# Side-chain swaps in a nanobody against Stonin-2

Target, human Stonin-2 (STON2): EEEITVDVRDEFSGIVSKGDNQILQHHVLTRIHILSFLSGLAECRLGLNDILVKGNEIVLRQDIMPTTTTKWIKLHECRFHGCVDEDVFHNSRVILFNPLDACRFELMRFRTVFAEKTLPFTLRTATSVNGAEVEVQSWLRMSTGFSANRDPLTQVPCENVMIRYPVPSEWVKNFRRESVLGEKSLKAKVNRGASFGSTSVSGSEPVMRVTLGTAKYEHAFNSIVWRINRLPDKNSASGHPHCFFCHLELGSDREVPSRFANHVNVEFSMPTTSASKASVRSISVEDKTDVRKWVNYSAHYSYQVALGSIW

Starting nanobody, numbered sequentially along the chain: EVQLLESGGGEVQPGGSLRLSCAASGFTFSDHYISWYRQAPGKQREWVSIISEGGDTNYAESVKGRFTISRDNAKNTLYLQMSSLRAEDTAVYYCARDTYYFEWDYFDYWGQGTLVTVKP

The predicted pose of the binder on its target:
Amino acid sequence: EEEITVDVRDEFSGIVSKGDNQILQHHVLTRIHILSFLSGLAECRLGLNDILVKGNEIVLRQDIMPTTTTKWIKLHECRFHGCVDEDVFHNSRVILFNPLDACRFELMRFRTVFAEKTLPFTLRTATSVNGAEVEVQSWLRMSTGFSANRDPLTQVPCENVMIRYPVPSEWVKNFRRESVLGEKSLKAKVNRGASFGSTSVSGSEPVMRVTLGTAKYEHAFNSIVWRINRLPDKNSASGHPHCFFCHLELGSDREVPSRFANHVNVEFSMPTTSASKASVRSISVEDKTDVRKWVNYSAHYSYQVALGSIW
Amino acid sequence: EVQLLESGGGEVQPGGSLRLSCAASGFTFSDHYISWYRQAPGKQREWVSIISEGGDTNYAESVKGRFTISRDNAKNTLYLQMSSLRAEDTAVYYCARDTYYFEWDYFDYWGQGTLVTVKP
Repeated sequence: EEEITVDVRDEFSGIVSKGDNQILQHHVLTRIHILSFLSGLAECRLGLNDILVKGNEIVLRQDIMPTTTTKWIKLHECRFHGCVDEDVFHNSRVILFNPLDACRFELMRFRTVFAEKTLPFTLRTATSVNGAEVEVQSWLRMSTGFSANRDPLTQVPCENVMIRYPVPSEWVKNFRRESVLGEKSLKAKVNRGASFGSTSVSGSEPVMRVTLGTAKYEHAFNSIVWRINRLPDKNSASGHPHCFFCHLELGSDREVPSRFANHVNVEFSMPTTSASKASVRSISVEDKTDVRKWVNYSAHYSYQVALGSIW
Repeated sequence: EVQLLESGGGEVQPGGSLRLSCAASGFTFSDHYISWYRQAPGKQREWVSIISEGGDTNYAESVKGRFTISRDNAKNTLYLQMSSLRAEDTAVYYCARDTYYFEWDYFDYWGQGTLVTVKP
């Protein structure tokens, strides 16, 4: 059966402000991958919502793809697989190519911008350093338009949310000693990470509490990691935050750093949507009329929340 | 400081031609999309043409086939070659730098404009 699939993946990166998560700087890298099963020497044309093609599209009705946005985007630093005719792109902004058969490959990539004013949620973080004690608190709130105005059953989720709080190397040494102590420590690692309602007392063990998801120290990231499988959750009303709390106490006051961390890392994916509103407007396959055509969108977000001056 | 300075405007008869220039400074000109806009008396500013960093162009329907946008990156200069001018082309013409990334606090930078008058 003759088929072509176009995968559009946006990769948002950036830095946002501490309190209201204003985007201070960012970019989006868009990668387009092709997987096709086409007989013969297939010649394909891909049309994007490129502002340089606006008003000049000449596309057969059968090649028009469902509309996903009314926006037009600017493409910067386009890079193409060798199968793309770059002269055609520069003359008409149409991506003309002969795909590798039955092999998923990157057709092109380009840089563009985030198409919205706000991210799906805000993360406010407060840190307090008092002698050998550190407290970290975060409040995660869904942004307007992502929870308050959407049916939860039809809303595009943030999936596999990971919020990472870097731990200074001095504290990693202390965790390692605590984590390696006895067989009891190994069993504690097998149990679930810290969650809301922890009964740990101050002074001897870190206290980590969350109202959603899980939190634990992860050596792979040298960070305390707050993981949430899916946002919004059923309790994610726009005015109701999801909370993280952590209290740490160092073993020696002579090695207390003046600050815990200067940023928090946020990472998540959103299926079926794009960060840039990059959109496939048309797909044609020369001399074929019964080709199944699929377009998939996804976005991955990875950014830092700048903590700035904590004191 | 980003600066854009338009020149080349003037009076012309219907069917005539003019070439507008926009001298740019204060930024890496070759990295940016640059546009022409115009504003007729009593009307809203309207988009005329755009050119990418790589030289690819697009035009508003009202000027397509009559106007040609170009750039000279060595001289940091944007051009608009206008031909077959009509009375409705009378306006102040502005060049504008569009950013290739969006931040809430950034605006397109605009020149002061150059007047084109097409006499009936």

All structures and binding outcomes described here were computed predictions, not measurements.

## Y100H

The binder's Tyr100, in CDR3, rested against target His76 and was swapped for histidine. With Y100H included, the binder was predicted to track the starting design closely.

His100 kept the contact, while the pose shifted and binder Tyr101 met target His27 and Glu77 and hydrogen-bonded to target Arg111. One ring apparently served about as well as the other. The starting design remained the current lead.

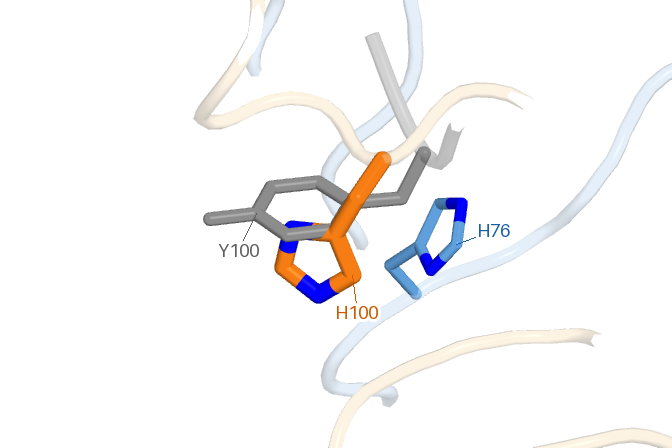
Y100H beside target His76, with the old side chain in gray, the new one in orange and target residues in blue. The close-ups each come from a single predicted structure, whose polar contacts are dashed; the text counts only contacts that most of the models share.

## S52W

Binder Ser52, in CDR2, only grazed target Leu52 and was replaced by tryptophan. Introduced into this binder, S52W was a large setback for predicted binding.

The variant could not be placed reliably on the target. Serine may occupy a space too tight for an indole ring, and it was retained.

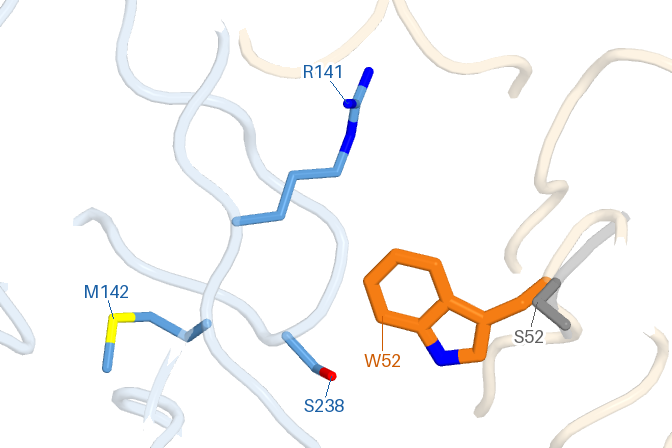
S52W with target Arg141, Met142 and Ser238, the previous binder overlaid on the new pose.

## Y100D

Aspartate replaced binder Tyr100, whose ring lay against target His76. Relative to the current lead, predicted binding improved.

Asp100 formed a hydrogen bond to that histidine. A short carboxylate can accept a hydrogen bond from an imidazole, which probably suited this spot better than the ring contact offered by tyrosine or histidine. Y100D was carried forward.

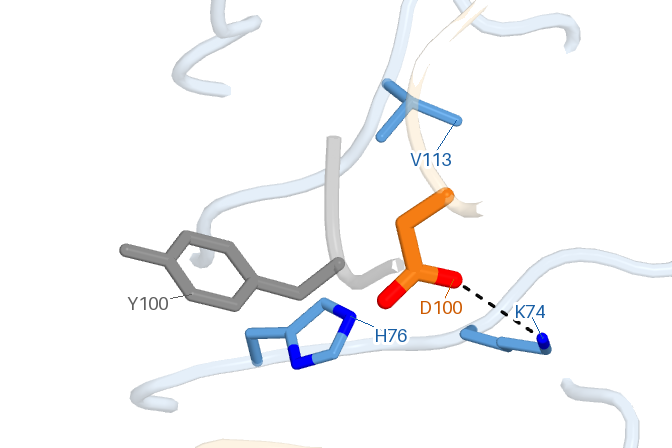
Y100D with target Lys74, His76 and Val113, the previous binder overlaid on the new pose.

## E53M

Binder Glu53, in CDR2, also hydrogen-bonded to target His76 and was swapped for methionine. For the E53M variant, binding was expected to be weaker than the current lead's.

Met53 touched the histidine without a hydrogen bond, and the pose moved. Binder Asn58 lost its contact with target Leu52 and its bonds to the backbone of target Ile51 and Lys54. New contacts from binder Gln44 to target Arg61 and Asp63, and from binder Trp47 to target Gly55, evidently did not compensate. Glutamate, which may have helped hold CDR2 in position, was kept.

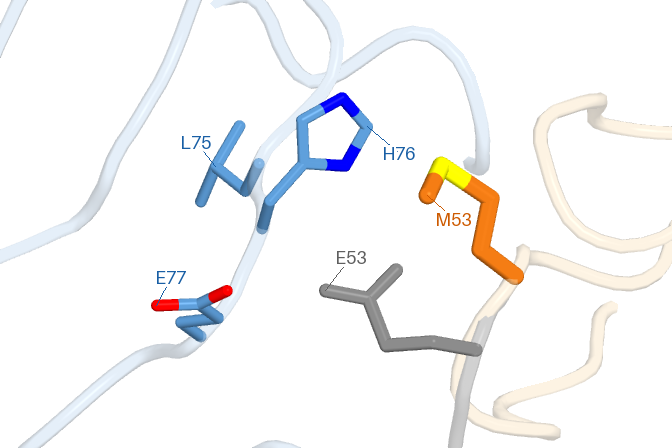
E53M with target Leu75, His76 and Glu77.

## Y33H

Histidine replaced binder Tyr33, a CDR1 residue that nestled against target Leu52, Lys74, Leu75 and His76 and hydrogen-bonded to the Leu75 backbone. Going by the prediction, the Y33H variant probably bound far worse.

No dependable pose emerged. The smaller, more polar ring likely could not both cover this patch and reach the target backbone. The swap was dropped.

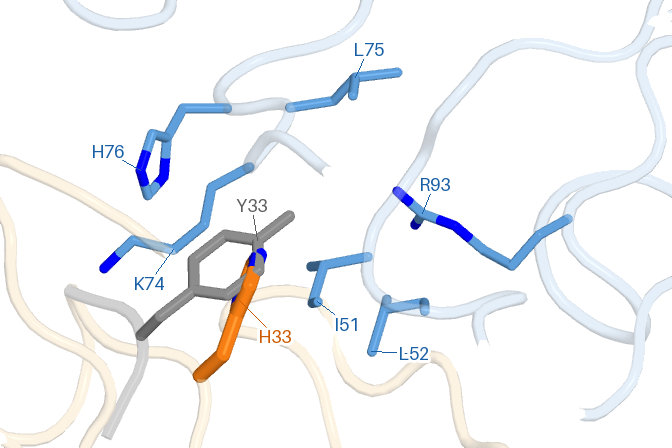
Y33H with target Ile51, Leu52, Lys74, Leu75, His76 and Arg93.

## F102A

Binder Phe102, in CDR3, had no consistent contact with the target and was trimmed to alanine. The computed binding outlook for F102A was likely neutral.

Ala102 only brushed target Trp72. Losing the ring at no clear cost suggested that it had contributed little. The current lead stayed as it was.

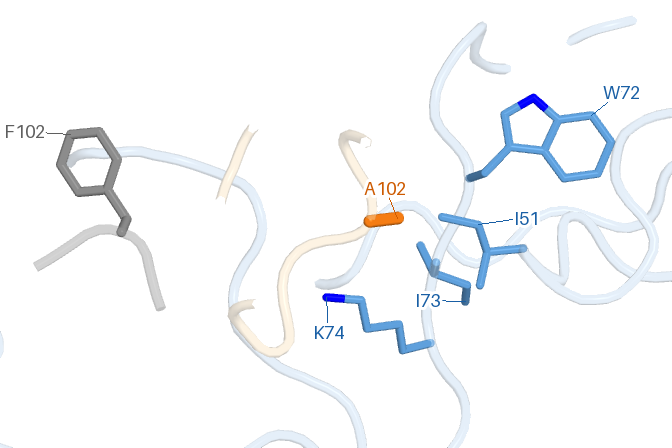
F102A with target Ile51, Trp72, Ile73 and Lys74, the previous binder overlaid on the new pose.

## F102P

The same binder residue, Phe102, still without a steady partner on the target, became proline. With F102P included, the binder was predicted to outbind the current lead slightly.

Pro102 made no lasting contact in this variant either. Elsewhere, binder Trp104 gained contact with target Lys117, and binder Asp98 lost its packing against target Lys74. These contacts did not clearly explain the gain. Since alanine had been neutral, proline's restriction of the backbone may have favored a useful loop shape. F102P was carried forward alongside Y100D.

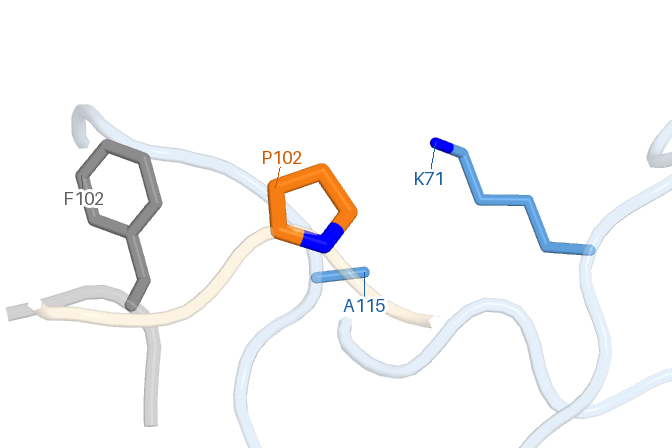
F102P with target Lys71 and Ala115, the previous binder overlaid on the new pose.

## D100Y

Binder Asp100, which in the current lead only skimmed target Lys74, was changed back to tyrosine. Relative to that lead, modelled binding deteriorated sharply.

The pose shifted, and Tyr100 made a backbone hydrogen bond with target His26. Binder Asp56 left target His90 for Leu52, and binder Trp104 lost target Lys117, although binder Asp98 gained packing and a salt bridge with target Lys74. The direction agreed with the earlier swap at this position, and the larger effect might mean that the proline-containing loop accommodated a ring less easily. Aspartate stayed.

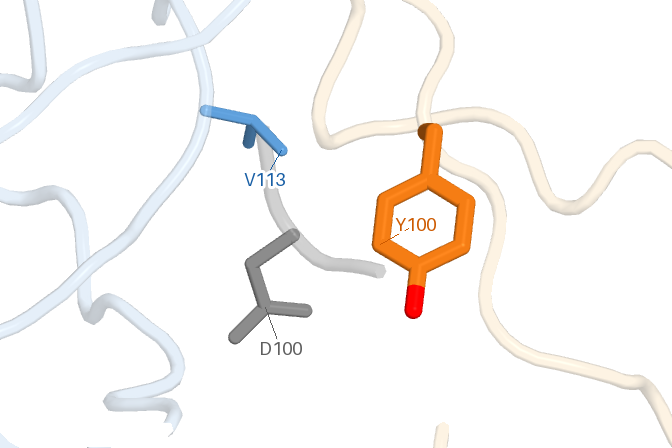
D100Y with target Val113, the previous binder overlaid on the new pose.

## S52M

Methionine replaced binder Ser52, which lay at the edge of contact with target Leu52. For the S52M variant, binding was expected to be much weaker than the current lead's.

The prediction gave no trustworthy arrangement of the complex. A flexible chain had now fared poorly, like the rigid tryptophan, suggesting that the position needed something small, and perhaps polar. The swap was not kept.

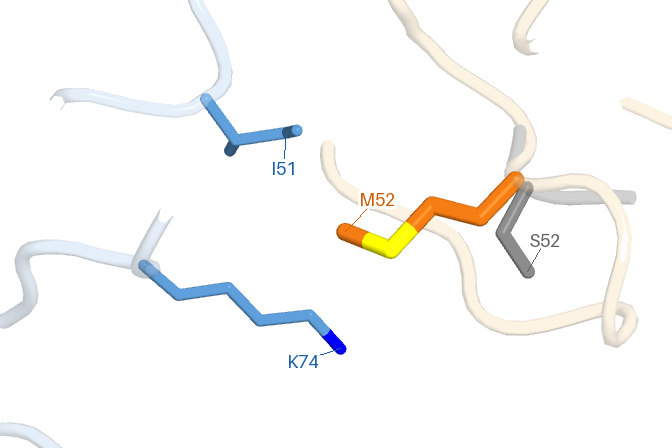
S52M with target Ile51 and Lys74, the previous binder overlaid on the new pose.

## T99G

Binder Thr99, in CDR3, made glancing contact with target Lys74 and was swapped for glycine. Introduced into this binder, T99G was a neutral change for predicted binding.

Gly99 stayed just within reach of the lysine. In a shifted pose, binder Glu53 met target His76, binder Asn58 bonded to the backbone of target Leu52, and binder Asp98 met target Lys74, while binder Trp104 left target Lys117. Gains and losses may have cancelled, and the current lead was unchanged.

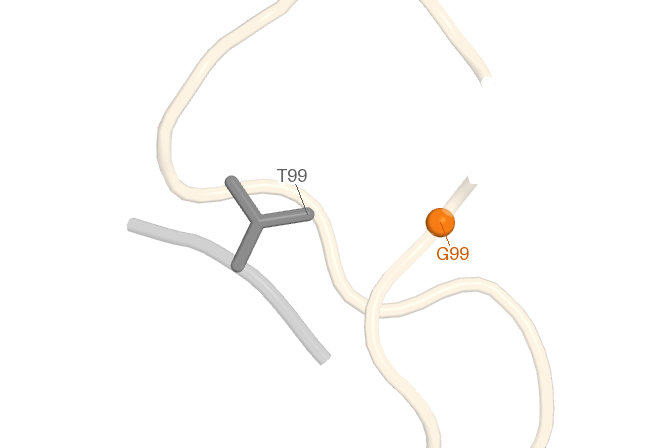
T99G, the previous binder overlaid on the new pose, with no target residue near enough to draw.

## T99S

Serine replaced binder Thr99, removing a methyl group from the residue that lightly touched target Lys74. As modelled, the T99S variant probably bound the target better.

Ser99 made a backbone hydrogen bond with that lysine. Losing threonine's branch may have let the main chain settle into bonding position, whereas glycine, also unbranched, may have been too flexible to hold it there. T99S joined Y100D and F102P in the current lead.

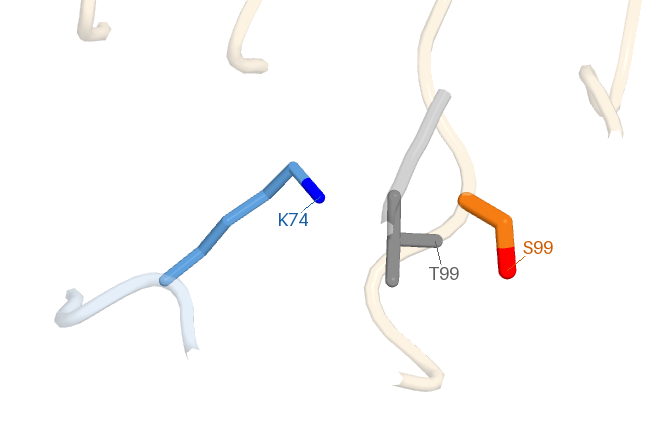
T99S with target Lys74.

## Y33L

Binder Tyr33 now lay against target Ile51, Leu52, Lys74, Leu75 and His76, still bonded to the Leu75 backbone, and was swapped for leucine. The computed binding outlook for Y33L was likely negative, by a wide margin.

The binder found no convincing placement. Leucine is hydrophobic but has neither a flat ring nor a hydroxyl. Together with the histidine result, this suggested that the site depended on tyrosine's combination of shape and hydrogen-bonding reach. Tyrosine was retained.

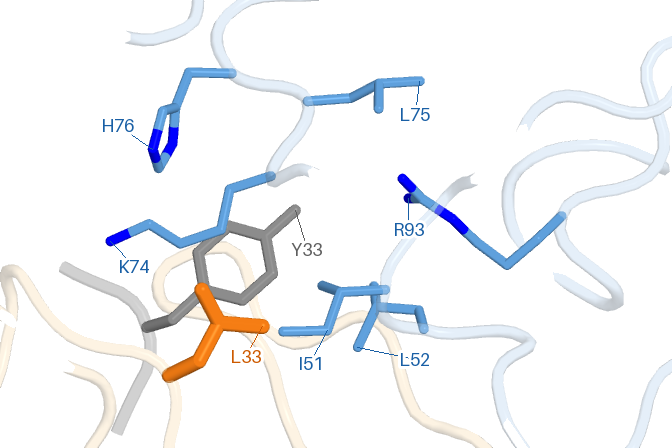
Y33L with target Ile51, Leu52, Lys74, Leu75, His76 and Arg93.

## T57L

Binder Thr57, in CDR2, had marginal contact with target Leu52 and became leucine. With T57L included, the binder was predicted to stay about level with the current lead.

Leu57 engaged the target no more closely. Binder Ile50 met target Leu52, and binder Tyr106 met target Ile51 and hydrogen-bonded to target Lys54, while binder Asn58 lost its bond to the target Ile51 backbone. The position seemed too peripheral to reward extra hydrophobic surface, and the swap was not carried forward.

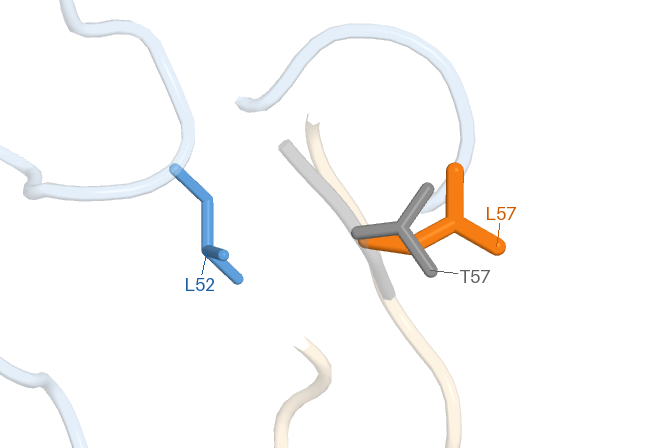
T57L with target Leu52.

## D98Q

Binder Asp98, in CDR3, sat against target Lys74 and was replaced by glutamine. Relative to the current lead, predicted binding deteriorated.

Gln98 made a backbone hydrogen bond with the lysine. Binder Tyr33 bonded to target Arg93, binder Glu53 bonded to the target Glu77 backbone, and binder Ile50 met target Leu52. However, binder Tyr33 lost its packing against target Leu75, and binder Asn58 lost its bonds to the backbone of target Ile51 and Lys54. Removing a negative charge beside a lysine, along with these rearrangements, plausibly accounted for the decline. The swap was dropped.

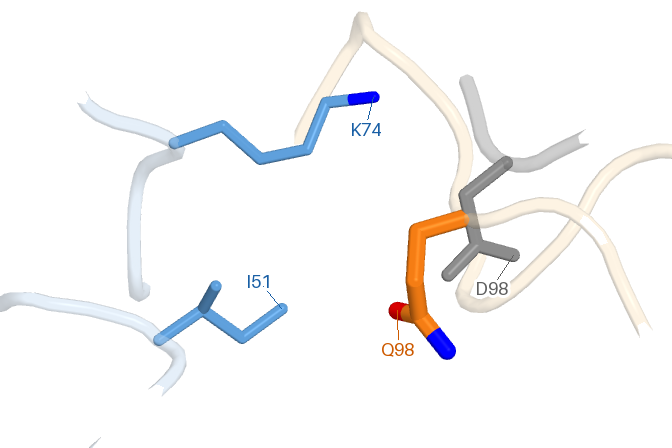
D98Q with target Ile51 and Lys74.

## T99S, Y100D and F102P together

The best design of the series carried these three CDR3 swaps. It was predicted to bind far better than the starting nanobody, with moderate confidence in the modelled interface.

Final sequence: EVQLLESGGGEVQPGGSLRLSCAASGFTFSDHYISWYRQAPGKQREWVSIISEGGDTNYAESVKGRFTISRDNAKNTLYLQMSSLRAEDTAVYYCARDSDYPEWDYFDYWGQGTLVTVKP

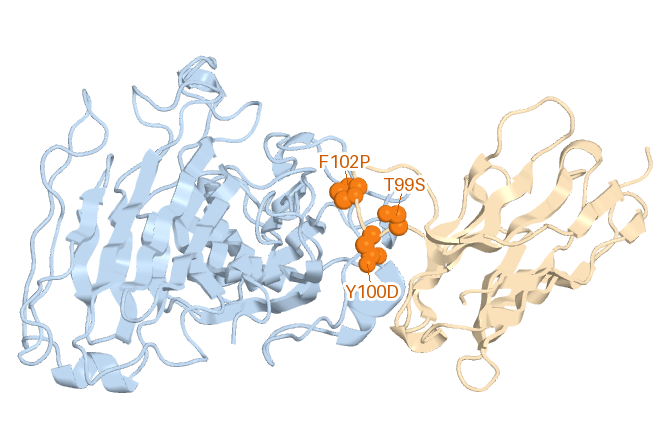
The whole final complex, with the target in pale blue, the binder in pale orange and the side chains changed by T99S, Y100D and F102P as orange spheres.

## What Stonin-2 wants from a binder

The predictions favored a tyrosine at binder position 33, covering target Ile51, Leu52 and Lys74 through His76 and bonding to the Leu75 backbone. Around it, they favored polar partners. In the final model, binder Glu53 and Asp100 hydrogen-bonded to target His76, while binder Asp98 and Ser99 engaged target Lys74. Acidic side chains did best among those tried at binder positions 53, 98 and 100, as did serine at 99. Proline had a slight edge at 102, where it finally rested against target Lys71 and Ala115.

Other modelled contacts were never tested by a swap. Binder Asp56 paired with target His90 and Arg93, binder Asn58 bonded to the backbone of target Ile51 and Lys54, and binder Asn58 and Lys64 both bonded to target Asn56. Binder Ile50 touched target Ile51, binder Tyr101 lay against target His26 and Val113, and binder Glu103 formed a salt bridge with target Lys277.

On the binder, the predictions disfavored bulk in place of Ser52, histidine or leucine in place of Tyr33, a return to tyrosine at 100, and the uncharged replacements tried for Glu53 and Asp98.